Mutating a minibinder against a CENP-V/GFA domain-containing protein

The target was a CENP-V/GFA domain-containing protein from Agaricomycetidae.

Target sequence, possibly a single domain: MSALKGQCLCGQSTVTIENGENYKDQLLCHCWDCKQTSGSAFATNVIALRKDVKIEGPSIKEFKAKVPSGNIVTRVFCGTCGSALSHFSVAFGESQAVQTGNFRDFASKPITKEIWVKDRWAGIPAVPDAIQVQIE

Starting binder sequence: DEYQELYRRRYAELNRRARELGVPPHLVAQNFAPGAAPESPAQVEALFERRRRRLRALAERYRAAQ

Co-folded model of the target and the binder:
């Protein structure tokens, strides 16, 4: 099956990643925005082409914020239950970060990279064998 | 604001080069997802000089893995 299917906590928003065979792993992002939007020490994300991602449902909301670099980051979430679904900016080009916590399929996929490791919390060890990226 | 359009142009050029080198676009996305965003046109140019070198290395690894 080529599509990966996920949903928000309440089920009103769905996320589909077409061409699922191209999306075999995931990454941790330790940046503070990802901590705050996940309510956790990090987010787990997959970087997917925009053309492969469909986010649908009546409860979808966006939040736009300028980060210190001046970029506008758009974060997509369920306005009913708060689940974070995806985020992107100009720096993502033709892709977006999709929050893998909404997908049962990602439970078995390895974490192969960690980014923004300069902000890793002291109590969170590095994932063994994952590529460690300070910022990018 | 003007560096954002330059960023888009350089990213599009990177993708075109990746196609020439046979690197699938999802791998470009996964290897060049953002860390720190550039804060000036000069930082954009420096970033993409590094990315062009990294893309050549990625292409070699991808071909070797096929």

The structures and binding outcomes were all estimated by computation, and none was measured.

1. The first mutant carried Y7R and A33L. The binder's Tyr7, in helix 1, had rested on target Ala91 and hydrogen-bonded to its backbone, while Ala33, in the loop after helix 2, had touched target Ile47. Predicted binding hardly changed, so the starting design remained the reference, the best so far. Leu33 reached target Ile115 as well as Ile47, and binder Gln30 also engaged Ile47, but Arg7 lost the hydrogen bond and most of the packing. Gains and losses may have cancelled.

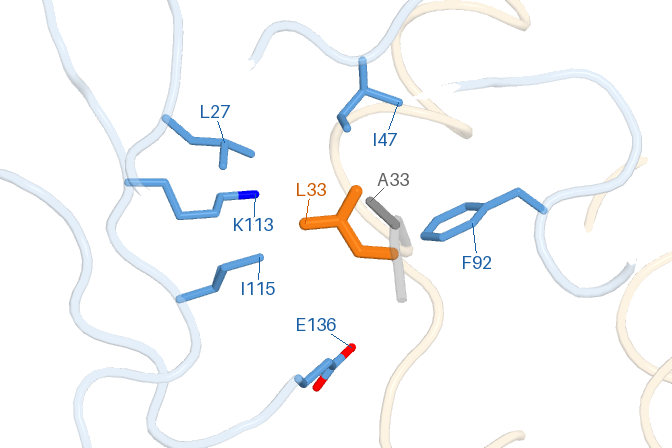
A33L is shown near target Ile47, Phe92 and Ile115, with the old side chain gray, the new one orange and target residues blue. These views use one predicted model apiece and draw its polar contacts as dashes; the discussion ignores those that don't recur across predictions.

2. Next came Q4D and G35F. Gln4, in helix 1, had leaned on target Val90, and Gly35, in the loop, had only grazed target Trp116, Ile135 and Glu136. This mutant outperformed the reference in silico and replaced it. Phe35 lay against target Leu27, Lys113 and Ile115, with a main-chain hydrogen bond to the backbone of Glu136, whereas Asp4 made little contact. Covering a largely nonpolar patch with a ring was the likelier source of the gain, though neither mutation was tested alone.

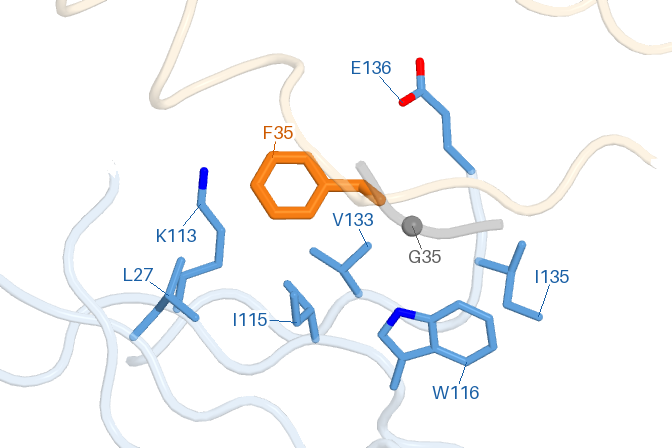
G35F is shown with target Leu27, Lys113, Ile115 and Glu136.

3. D1S changed the binder's first residue, which had brushed target Lys66 and Gly70. The mutant was predicted to bind far more weakly and was dropped. It could not be placed reliably on the target. Perhaps an attraction between the aspartate and Lys66 mattered, but such faint contacts did not explain so large a loss.

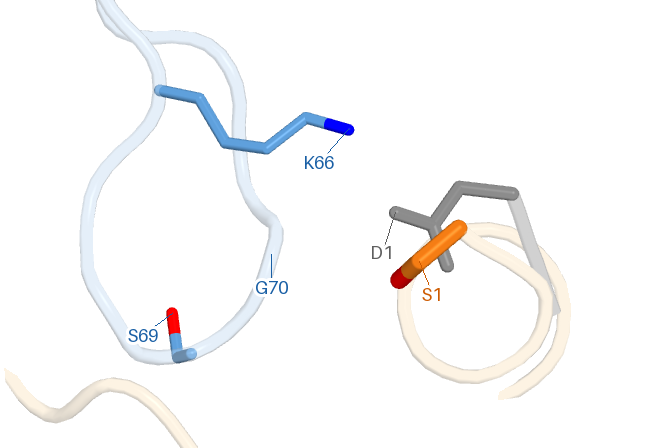
D1S is overlaid on the earlier design's pose, beside target Lys66, Ser69 and Gly70.

4. N31Q in helix 2 was paired with L47N in helix 3. Asn31 had skimmed target Lys113, and Leu47 had sat against target Glu136. The result was a computational tie, and the reference stayed. Both new side chains made only marginal contact. Elsewhere, binder Tyr11 gained a hydrogen bond to the backbone of target Ala91 while binder Phe35 lost some packing, possibly an even trade.

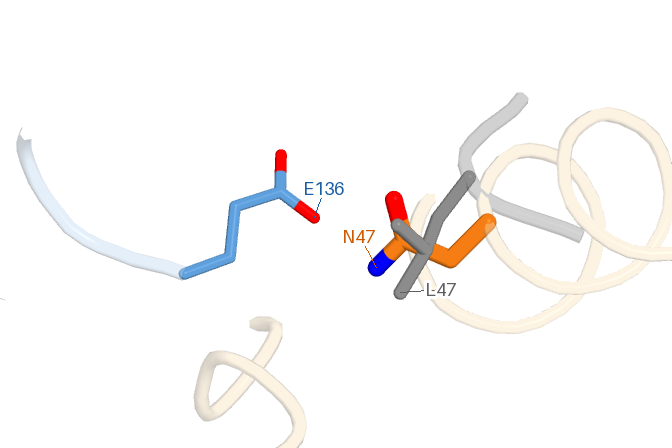
L47N appears beside target Glu136.

5. This mutant combined F35S and R54W. The loop's Phe35 had covered target Leu27, Lys113 and Ile115 and bonded to the backbone of Glu136, which also formed a salt bridge with Arg54 in binder helix 3. The pair underperformed in silico and was set aside. Ser35 scarcely reached Glu136, and Trp54 found no lasting partner. Lost nonpolar packing, lost charge pairing or both could have been responsible.

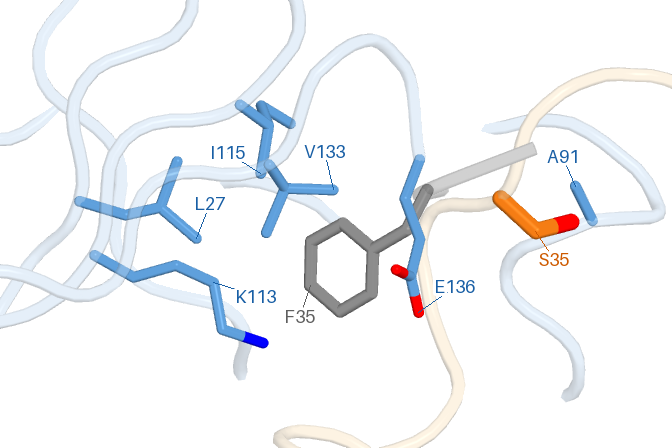
F35S is drawn among target Leu27, Lys113, Ile115 and Glu136.

6. Y11R and A29S came together. In helix 1, Tyr11 had lain on target Phe92 and Gly93; in helix 2, Ala29 had lightly touched target Ile47, Leu49 and Ser95. The mutant underperformed by a wide margin in silico, leaving the reference in place. No trustworthy bound arrangement emerged. Trading an aromatic ring for a charge beside Phe92 was a plausible cause, but the serine could not be cleared.

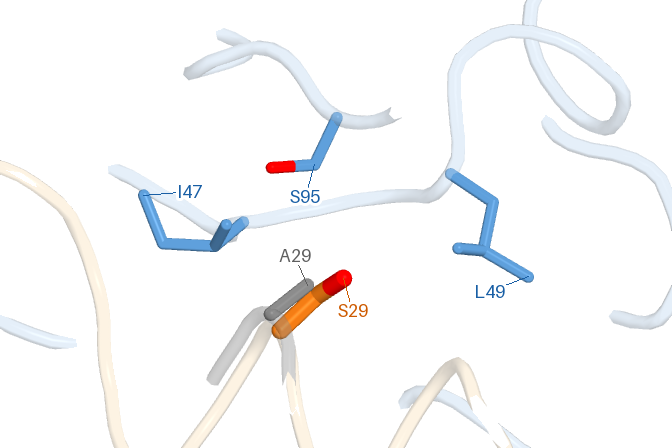
A29S is shown with target Ile47, Leu49 and Ser95.

7. Y11W changed only that tyrosine, the one resting on target Phe92 and Gly93. The mutant was predicted to bind more tightly and became the reference. Trp11 kept those contacts, spread onto target Ala91 and hydrogen-bonded to the backbone at Val90 and Ala91. An indole offers both a broad face and an NH donor, which probably suited this stretch of nonpolar side chains and accessible backbone.

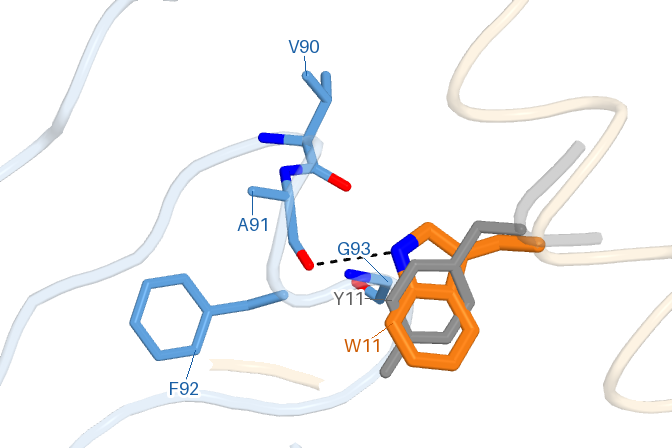
Y11W appears alongside target Val90, Ala91, Phe92 and Gly93.

8. Y7F removed the hydroxyl from Tyr7, which in the current reference had leaned from helix 1 onto target Val90 and Ala91. Computed binding was about the same, and the mutation was not kept. Phe7 made the same contacts, suggesting that the hydroxyl contributed little in this setting.

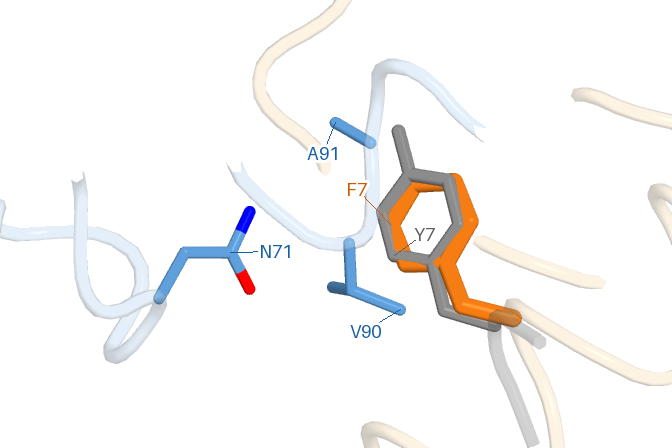
Y7F is drawn with target Asn71, Val90 and Ala91.

9. Y7F then returned with A33W. Tyr7 had touched target Val90 and Ala91, and the loop's Ala33 had met target Phe92. Much weaker binding was predicted, and the mutant was discarded. Trp33 contacted target Ile47, Phe92 and Ile115, but Phe7 left Val90, and binder Phe35 lost its backbone hydrogen bond to target Glu136. Since Y7F alone had been neutral, the loss pointed to A33W. The bulky indole may have displaced the loop even as it added contacts.

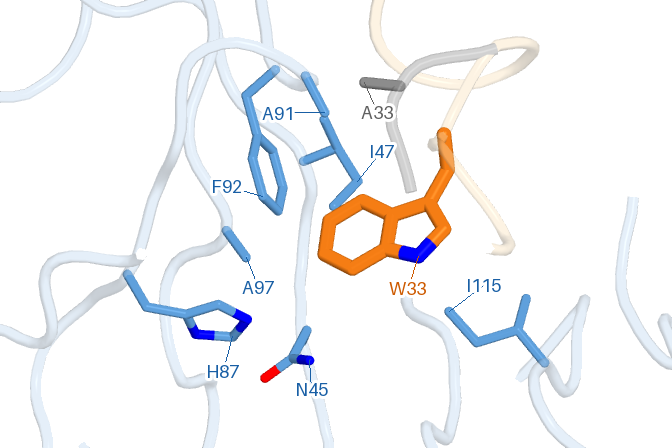
A33W is shown among target Ile47, Phe92 and Ile115.

10. H26R was combined with L47N. His26, in helix 2, had nestled against target Asn22, Tyr23 and Leu49, and Leu47, in helix 3, against target Glu136. In silico, the mutant heavily underperformed the reference, which stood. Arg26 retained only Asn22, while Asn47 hydrogen-bonded to Glu136. L47N had been tolerated in mutant 4, albeit in different company, so suspicion fell on the loss of the histidine ring's snug fit.

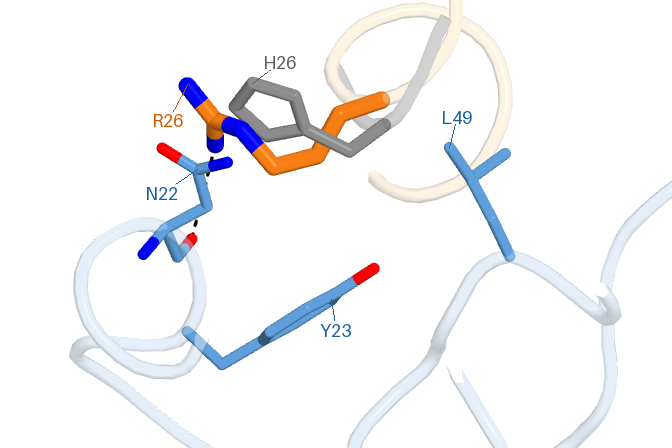
H26R appears with target Asn22, Tyr23 and Leu49.

11. W11F replaced the helix 1 tryptophan that had covered target Ala91, Phe92 and Gly93 and bonded to the backbone at Val90 and Ala91. This mutant was predicted to bind far more weakly, so Trp11 stayed. Phe11 still touched Phe92 and Gly93, but the hydrogen bonding and the packing on Ala91 were gone. Aromatic character alone seemed insufficient without the indole's reach or its donor.

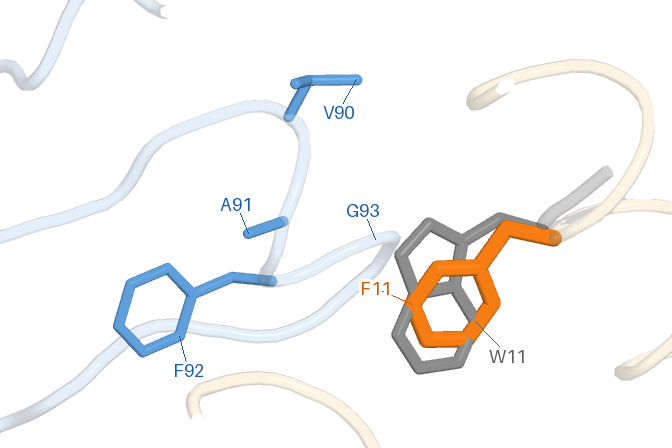
W11F is drawn beside target Val90, Ala91, Phe92 and Gly93.

12. P34M altered the loop proline that had rested on target Ile47 and Phe92. The prediction was essentially level, and the reference was retained. Met34 additionally reached target Leu27 and Ile115, while binder Gln30 lost its packing on Ile47. The extra nonpolar contact may have been offset by that loss, or by giving up proline's rigidity.

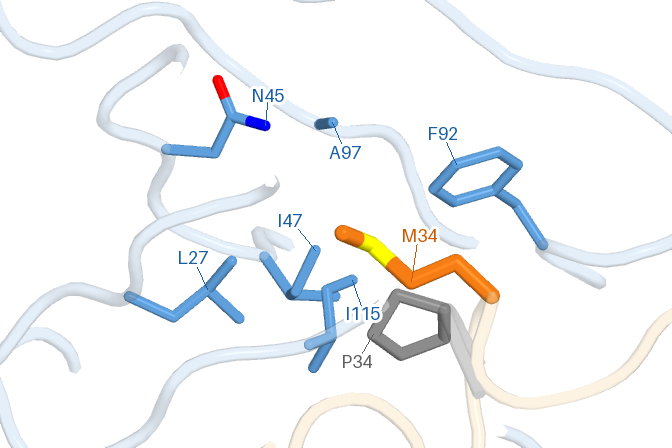
P34M is shown with target Leu27, Ile47, Phe92 and Ile115.

13. A33V and P34L changed neighbouring loop residues. Both had touched target Phe92, and Pro34 had also met target Ile47. The mutant roughly matched the reference in silico and was not adopted. Val33 now contacted Ile47 and Phe92, while Leu34 lay against target Lys113 and Glu136. The loop apparently accommodated these moderate enlargements by redistributing its contacts, without net benefit.

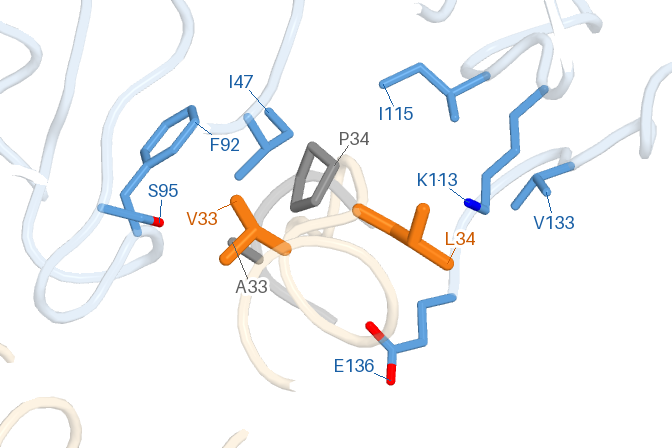
P34L and A33V appear among target Ile47, Phe92, Lys113 and Glu136.

14. Q30E put a charge in helix 2, where Gln30 had pressed against target Ile47 and hydrogen-bonded to its backbone. The mutant was predicted to bind more weakly, and glutamine was kept. Glu30 made a backbone hydrogen bond with target Lys113, but lost the Ile47 contacts and sat near target Asp25. Repulsion between the carboxylates and the loss of the amide donor probably both counted.

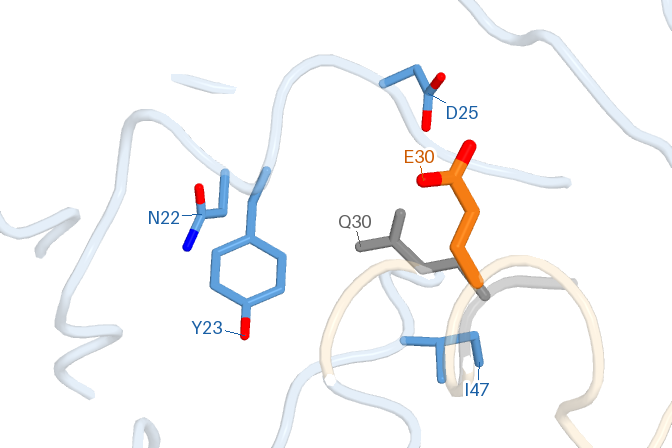
Q30E is drawn with target Asn22, Tyr23, Asp25 and Ile47.

15. F35Y was tried with R54K. The loop's Phe35 had contacted target Lys113, Ile115 and Val133 and bonded to the backbone of Glu136, the salt-bridge partner of Arg54 in binder helix 3. Modelled binding held steady, and so did the reference. Tyr35 preserved the phenylalanine's contacts, whereas Lys54 only grazed Glu136. Either ring seemed acceptable, and this salt bridge looked dispensable, unless the tyrosine had compensated for it.

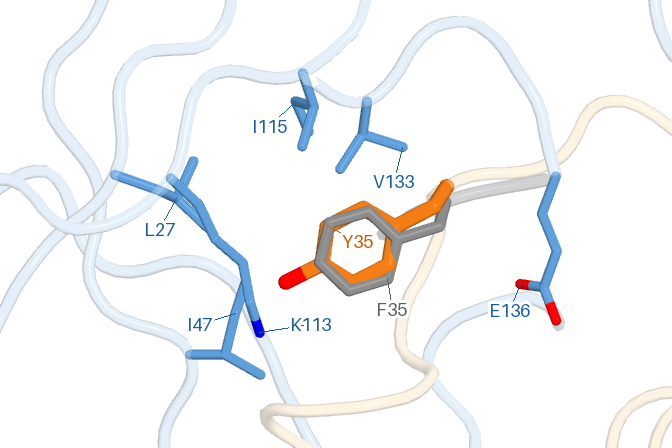
F35Y is shown beside target Lys113, Ile115, Val133 and Glu136.

16. Y3I and A29K followed. Tyr3, in helix 1, had brushed target Ser69 and Asn71, and Ala29, in helix 2, had been just within reach of target Ile47, Leu49 and Ser95. The mutant greatly underperformed in silico and went no further. Without a dependable model of the complex, contacts could not explain why. Lysine may have crowded the space around position 29, but the mutation at position 3 could also have contributed.

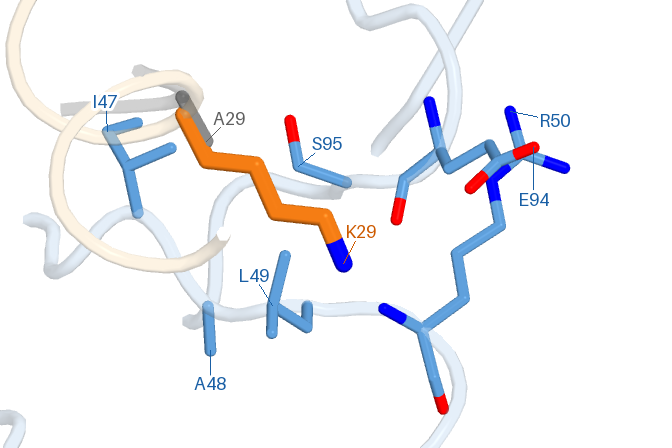
A29K is superimposed on the earlier design's pose, near target Ile47, Leu49 and Ser95.

17. Y3N and Y7W lay a turn apart in helix 1. Tyr3 had made glancing contact with target Ser69 and Asn71, and Tyr7 had rested on target Val90 and Ala91. Tighter binding was predicted, making this mutant the reference. Both new residues hydrogen-bonded to Asn71, and Trp7 also lay against it while keeping Val90 and Ala91. Engaging that amide without sacrificing nonpolar contact probably helped, although the credit could not be divided between the mutations.

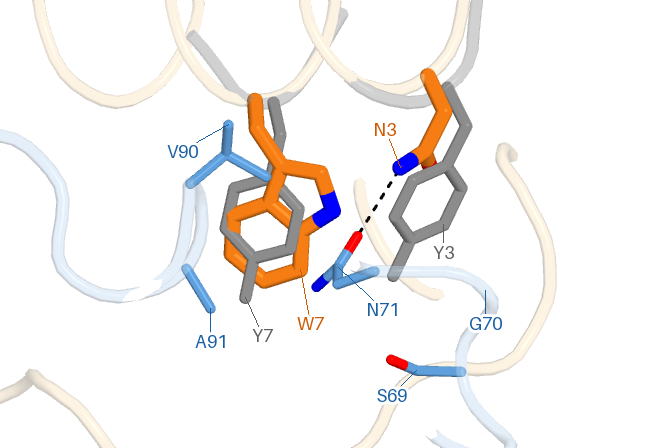
Y7W and Y3N appear with target Ser69, Asn71, Val90 and Ala91.

18. P38A and E39N sat in the loop before helix 3. Both original residues had skimmed target Ser69, and Glu39 had also brushed target Pro68. There was no appreciable change in predicted binding, so neither mutation was carried forward. Ala38 stayed peripheral, while Asn39 settled against Ser69 and bonded to its backbone. Binder Ala37, however, lost contact with target Trp116, which may have erased any gain.

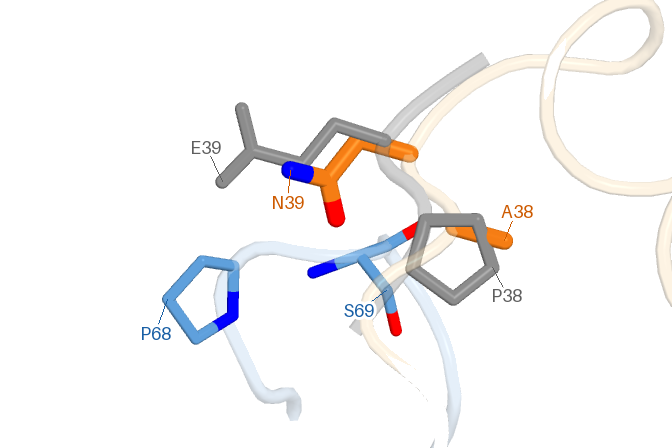
E39N and P38A are drawn beside target Pro68 and Ser69.

19. W7S was paired with Q30F. Trp7, in helix 1, had engaged target Asn71, Val90 and Ala91; Gln30, in helix 2, had bonded to the target backbone at Asn22 and Ile47. The mutant was predicted to bind much more weakly and was rejected. Ser7 hardly reached Val90, and binder Asn3 also lost its bond to Asn71. Phe30 lay on target Asp25 and Lys113, with a backbone hydrogen bond to the latter, but lacked the glutamine's bonds. Disruption at either site could have caused the drop.

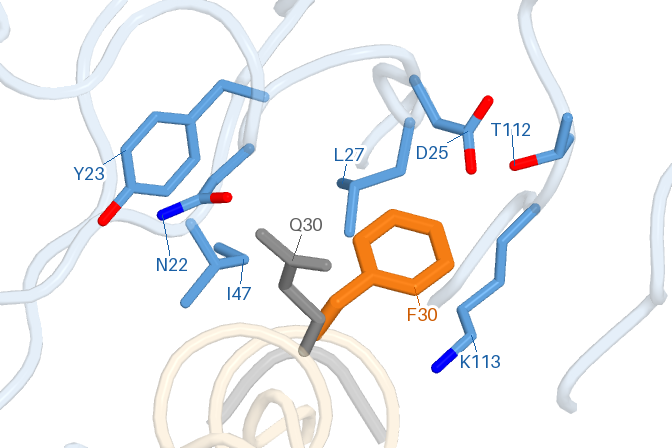
Q30F is shown among target Asn22, Asp25, Ile47 and Lys113.

The best design overall was mutant 17, which carried Y3N, Q4D, Y7W, Y11W and G35F. It far outperformed the starting design in silico, and its interface was modelled with confidence.

Final binder sequence: DENDELWRRRWAELNRRARELGVPPHLVAQNFAPFAAPESPAQVEALFERRRRRLRALAERYRAAQ

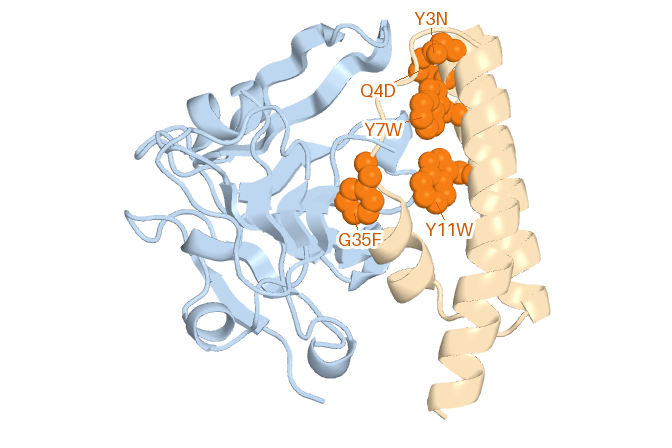
The whole final complex is shown with the target pale blue, the binder pale orange and the side chains that differ from the start as orange spheres.

So what did this target want from a binder? In helix 1, the predictions favored large rings that could also donate hydrogen bonds. The clearest case was Trp11 against target Ala91, Phe92 and Gly93, where tyrosine did less well and phenylalanine far less well than tryptophan. Trp7 and Asn3 were favored as a pair, both bonding to target Asn71, with Trp7 and Asp4 resting on target Val90.

In the binder's loop, the predictions favored an aromatic ring at position 35, against target Leu27, Lys113 and Ile115, with its backbone bonded to target Glu136. Small or medium nonpolar residues sufficed at positions 33 and 34. In helix 2, they favored histidine at 26, against target Asn22, Tyr23 and Leu49, and a neutral amide at 30 to bond with the target backbone. From helix 3, Leu47, Arg51 and Arg54 met target Glu136, the arginines through salt bridges, although positions 47 and 54 showed some tolerance.

The predictions argued against tryptophan at binder position 33, a negative charge at 30 near target Asp25, and serine in place of binder Asp1. Less certainly, because the mutations came in pairs, they disfavored serine at 7 or 35, arginine at 11 or 26, phenylalanine at 30, and replacing Ala29. Added contacts tended to improve predicted binding only when the established packing and backbone hydrogen bonds largely survived.